The target is a DUF4258 domain-containing protein from Planctomycetota: MAVDILQRIRGCIEDHAYALSEHAYDEMDADSLDVLDVESAVLTGKVDRQMTDDPRGIRYVVIGTACDLTTQVGVVVRFVEGDQLLVITVYEIE

The starting binder is a nanobody of 116 residues: QVQLQESGGGLVQAGGSLRLSCVASGRTDDIFLDVWFRQAPGKERKFVAAIAGERTRYAESVKGRFTISRDNAKNTVHLQMNSLKPEDTAVYYCHSGSSSGGEGYWGKGTQVTVSS

The site is largely helical. Binder F32, in CDR1, lies against target I13, E14, H16, E39 and L43, while binder L33 meets target S40 and L43. In CDR2, binder R55 forms a salt bridge with target E39, and binder R57 with target D34 and D37. In CDR3, binder S99 hydrogen-bonds to target E14, and the backbone of binder S100 to target R10. A target loop carrying C67, D68 and L69 rests against binder F37, F47, A50, H95 and W106.

All structures and binding effects here are inferred by computation, not observed. Numbering runs sequentially along each chain and follows no antibody scheme. Each mutant is made from the working design, the best design up to that point.

## Threonine at 100

The mutation is S to T at position 100. By the model's reckoning, this mutant is a weaker binder than the starting design, which stays in place. Binder S100 bonds to target R10 through its backbone, which threonine could in principle also do, yet the mutant cannot be placed reliably on the target. Threonine's branched side chain may restrict the shape of the loop.

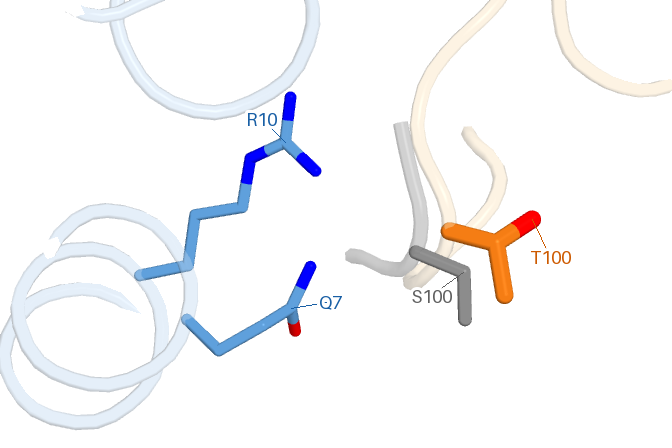
S to T at position 100, with the old side chain in gray, the new one in orange, and target Q7 and R10 in blue. These views use one predicted model apiece and draw its polar contacts as dashes; the text goes by what most predictions agree on, which may be fewer bonds.

## Lysine at 98

For S to K at position 98, the predicted verdict is strongly stabilizing for binding. This CDR3 residue only grazes target L43, before and after, while elsewhere binder R57 gains packing against target D37. Lysine's positive charge may suit a site rich in acidic residues, but the local contacts do not explain so large a gain. K98 enters the working design.

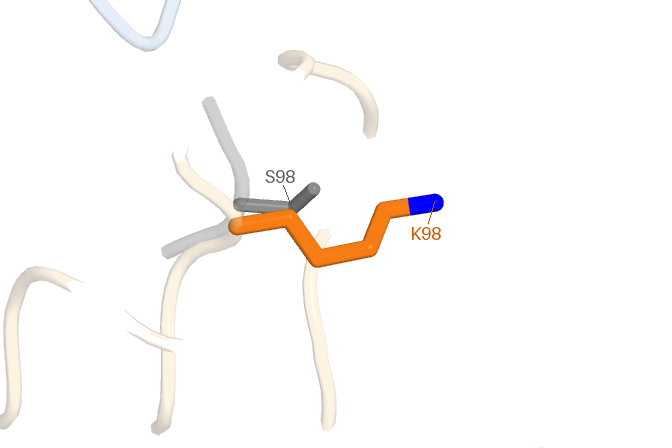
S to K at position 98, with no target residue near enough to be drawn.

## Glutamate at 101

The computed effect of G to E at position 101 on binding is negative. The glycine lightly brushes target R10 and L43, whereas the glutamate brushes target K46. Binder R57 gains contact with target C67, but binder F32 loses target I13 and E39, and binder S100 loses a backbone hydrogen bond that it makes to target Q7 in the working design. A side chain here seems to shift the binder's seating. G101 stays.

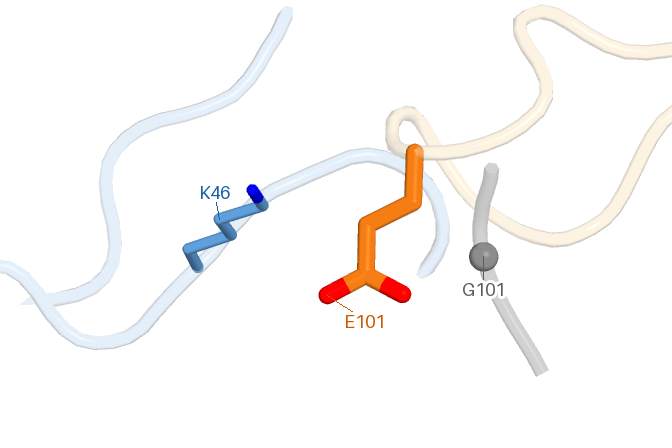
G to E at position 101 near target K46, with the old binder laid onto the new pose.

## Glycine at 99

With S to G at position 99, the model expects a weaker binder than the working design. The serine rests against target E14, while glycine makes only glancing contact with target R10, E14 and L43. Neighboring binder S100 also loses its backbone bond to target Q7. Removing the side chain probably both gives up a contact and loosens CDR3, so S99 is kept.

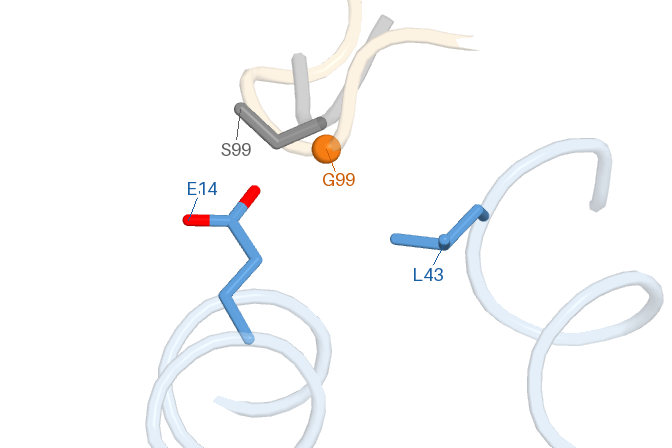
S to G at position 99, shown with target E14 and L43.

## Methionine at 95

For H to M at position 95, the modelled verdict is strongly destabilizing for binding. Binder H95 sits against target L69, as do binder F37 and W106, and with methionine no dependable pose emerges. A flexible chain may be a poor substitute for a flat, polar ring in this aromatic cluster. The working design retains H95.

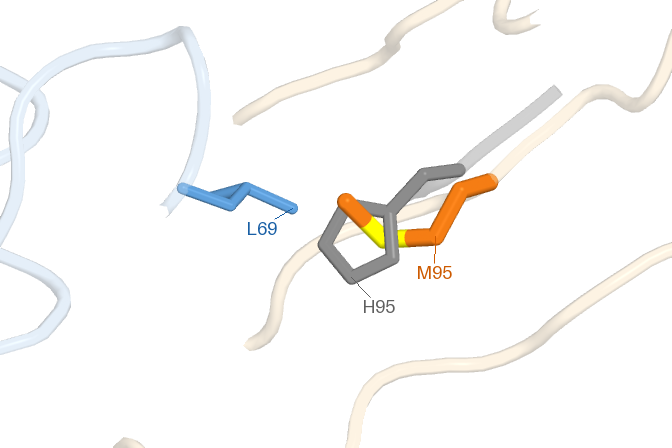
H to M at position 95, shown with target L69.

## Leucine at 51

The predicted effect of I to L at position 51 on binding is negative. Either residue at this CDR2 position only skims target L36, so the contacts do not explain the loss. The two side chains differ in where they branch, which could matter for the nanobody's own packing. I51 remains.

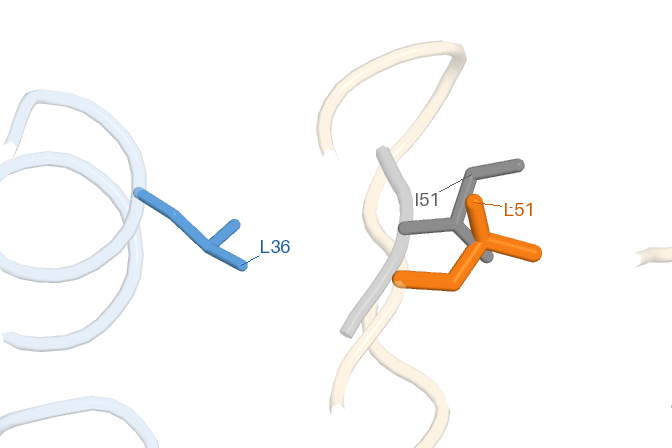
I to L at position 51, shown with target L36.

## Glutamate at 32

The mutation is F to E at position 32. By the model's reckoning, this mutant binds far more weakly than the working design. The phenylalanine ring covers target I13, E14, E39 and L43, while the mutant has no trustworthy placement. Glutamate removes that hydrophobic cover and would bring a negative charge beside target E14 and E39, both plausible reasons for the loss. The mutant is set aside.

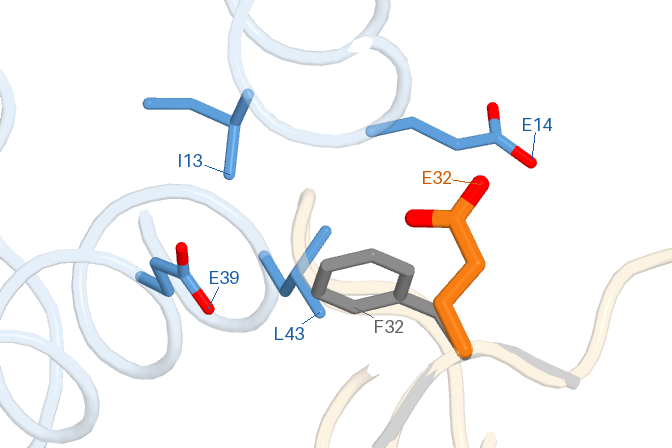
F to E at position 32, with the mutant laid onto the earlier design's pose beside target I13, E14, E39 and L43.

## Arginine at 99

For S to R at position 99, the computed verdict is strongly destabilizing for binding. Binder S99 touches target E14, so arginine might look like a route to a salt bridge, but the model finds no convincing complex. Since glycine also loses ground here, the position appears to favor a small polar side chain. S99 stays.

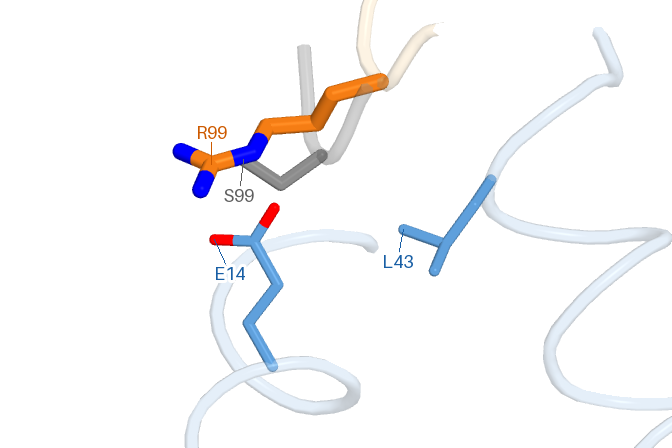
S to R at position 99, shown with target E14 and L43.

## Methionine at 32

The modelled effect of F to M at position 32 on binding is negative. Methionine keeps the ring's contacts with target E14 and L43 but not those with I13 and E39, and binder S100 loses its bond to target Q7. Binder R55 gains a hydrogen bond to target Y18 and packing on target E39, and binder R57 reaches target C67, without making up the difference. A hydrophobic chain seems to replace the ring only in part, and the mutation is dropped.

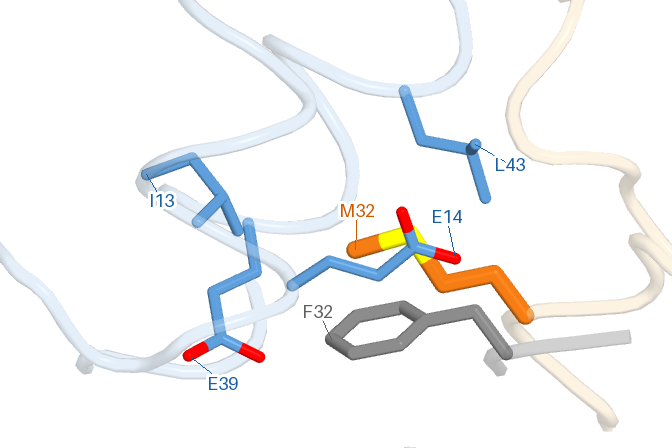
F to M at position 32, shown with target I13, E14, E39 and L43.

## Arginine at 32

With F to R at position 32, the model expects a far weaker binder than the working design. Arginine could in principle pair with target E14 or E39, yet the ring's packing gives way to no reliable pose. Both charges now fare badly here, which suggests that covering target I13 and L43 matters more than matching the nearby acids. The working design is unchanged.

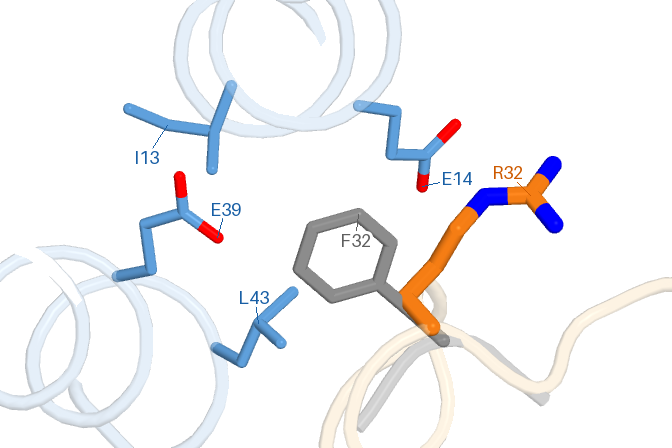
F to R at position 32, shown with target I13, E14, E39 and L43.

## Asparagine at 100

For S to N at position 100, the predicted verdict is destabilizing for binding. The serine's backbone bonds to target Q7 and R10 give way to faint contact with target R10 and L43. Packing is also lost between binder F32 and target I13, binder L33 and target S40, and binder R55 and target L36. Like threonine, asparagine may be too bulky for the loop shape that presents this backbone. S100 is kept.

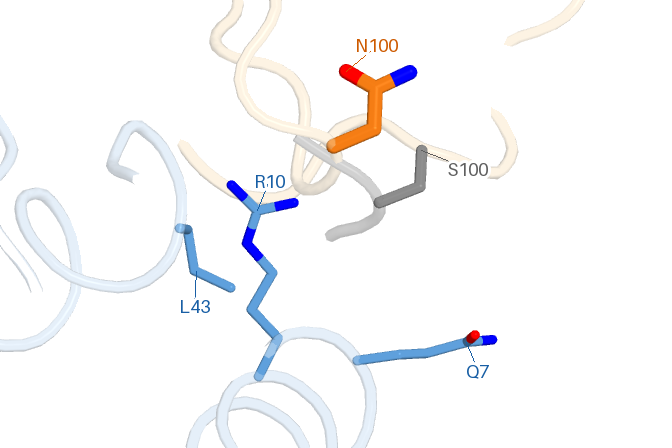
S to N at position 100, shown with target Q7, R10 and L43.

## Tyrosine at 32

The computed effect of F to Y at position 32 on binding is positive. Tyrosine preserves the ring's packing against target I13, E14, E39 and L43, and adds hydrogen bonds to the backbone of target I13 and to target E39. The likely advantage is that it serves both parts of a mixed patch, with a ring for the nonpolar surface and a hydroxyl for the polar groups. Y32 joins K98 in the working design.

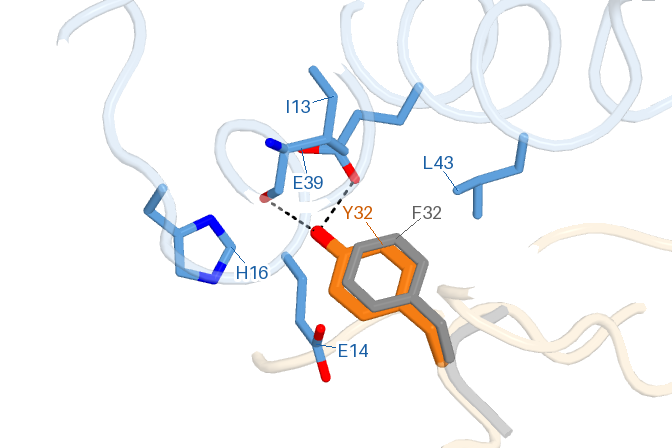
F to Y at position 32, shown with target I13, E14, H16, E39 and L43.

## Tyrosine at 56

The mutation is T to Y at position 56. By the model's reckoning, this mutant is a weaker binder than the working design. Threonine and tyrosine alike make only marginal contact with target L36, so the larger residue adds no real packing from CDR2. The contacts leave the loss unexplained, and T56 stays.

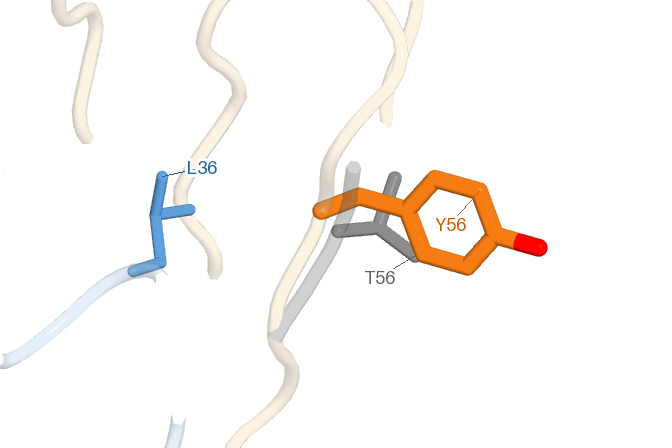
T to Y at position 56, shown with target L36.

## Leucine at 97

For G to L at position 97, the modelled verdict is strongly stabilizing for binding. The glycine has no consistent contact with the target, whereas leucine settles against target L43, which binder Y32 also touches. Burying more of this hydrophobic residue is the probable source of the gain. L97 is carried forward with Y32 and K98.

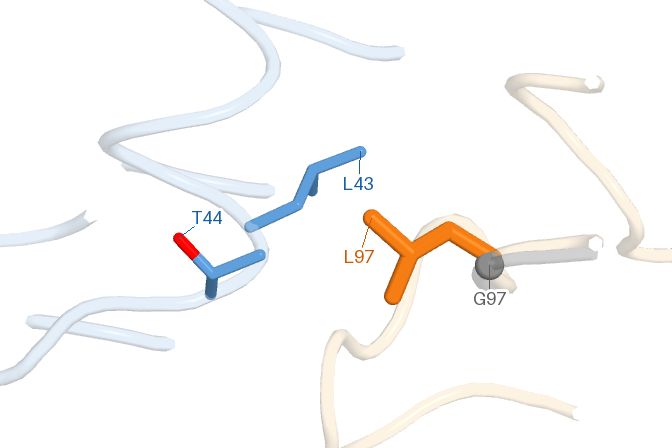
G to L at position 97, shown with target L43 and T44.

## Methionine at 55

The predicted effect of R to M at position 55 on binding is roughly neutral. Arginine hydrogen-bonds to target H16, lies against target L36 and forms a salt bridge with target E39. Methionine gives up the polar interactions and packs against target V35 and L36. Salt bridges near solvent often yield little net benefit, so the hydrophobic contact may be an even trade. The working design keeps R55.

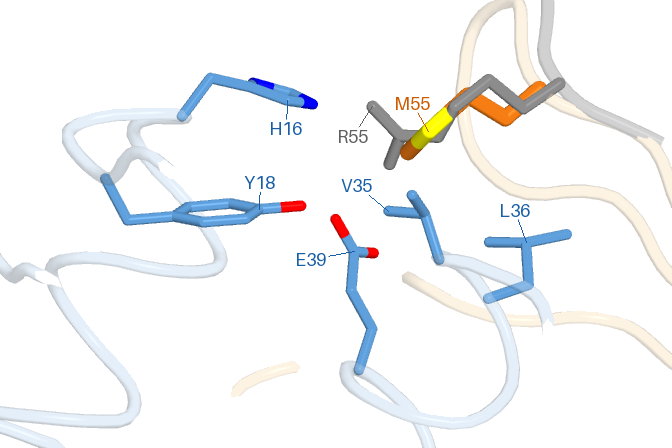
R to M at position 55, shown with target H16, Y18, V35, L36 and E39.

## Glutamine at 57

With R to Q at position 57, the model expects about as good a binder as the working design. Arginine bonds to the backbone of target S32, lies along target D34 and D37, and forms a salt bridge with the latter. Glutamine still touches target D34 and hydrogen-bonds to target D37, suggesting that a neutral donor is enough here. With no clear gain, R57 remains.

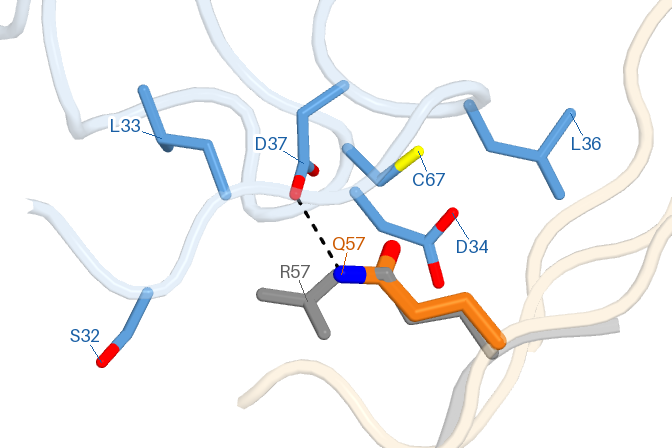
R to Q at position 57, shown with target S32, L33, D34, L36, D37 and C67.

## Arginine at 101

For G to R at position 101, the computed verdict is destabilizing for binding. Glycine grazes target R10 and L43, arginine grazes only R10, and binder S100 loses its backbone bond to that same target residue. Glutamate here also costs S100 a backbone bond, so the trouble is more likely bulk or lost backbone freedom than the sign of the charge. G101 stays.

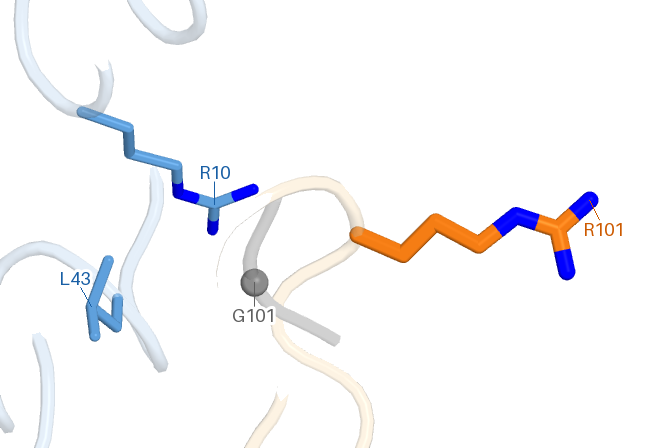
G to R at position 101, shown with target R10 and L43.

## The resulting design

The best design overall is: QVQLQESGGGLVQAGGSLRLSCVASGRTDDIYLDVWFRQAPGKERKFVAAIAGERTRYAESVKGRFTISRDNAKNTVHLQMNSLKPEDTAVYYCHSLKSSGGEGYWGKGTQVTVSS

It carries F to Y at position 32, G to L at position 97 and S to K at position 98. It is predicted to bind far better than the starting design, and its interface is modelled with confidence.

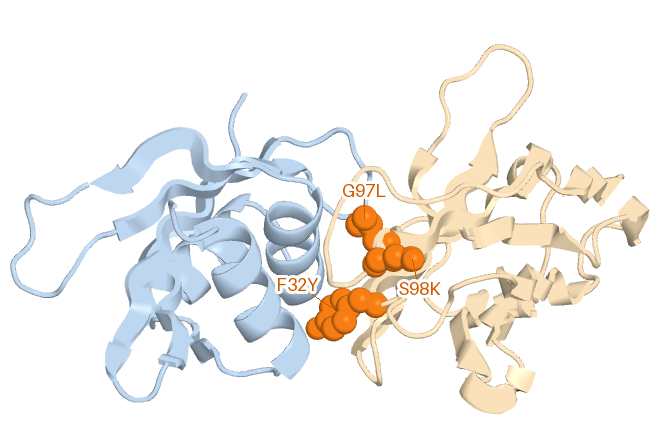
The whole final complex, with the target in pale blue, the binder in pale orange, and the side chains that differ from the start as orange spheres.

## What this target wants

The predictions favor covering the patch around target I13 and L43. Binder position 32 does best with an aromatic ring, especially tyrosine, which also hydrogen-bonds to the target. Leucine at binder position 97 extends the cover over target L43. Lysine is favored over serine at binder position 98, though no direct contact accounts for it.

Further along CDR3, the predictions favor small residues: serine at binder position 99 against target E14, serine at 100 with its backbone bonded to target Q7 and R10, and glycine at 101. In the final model, binder G102 also shares a backbone hydrogen bond with target L43.

At the target loop from C67 to L69, histidine is strongly preferred to methionine at binder position 95, while the contacts from binder F37, F47, A50 and W106 remain untested. Binder positions 55 and 57 are more tolerant, with methionine and glutamine, respectively, each predicted to serve about as well as arginine.

The changes to avoid, by these predictions, are a charge or the loss of the ring at binder position 32, larger side chains at 99 to 101, and glycine at 99. Leucine at 51 and tyrosine at 56 are also disfavored, even though both lie at the fringe of the interface.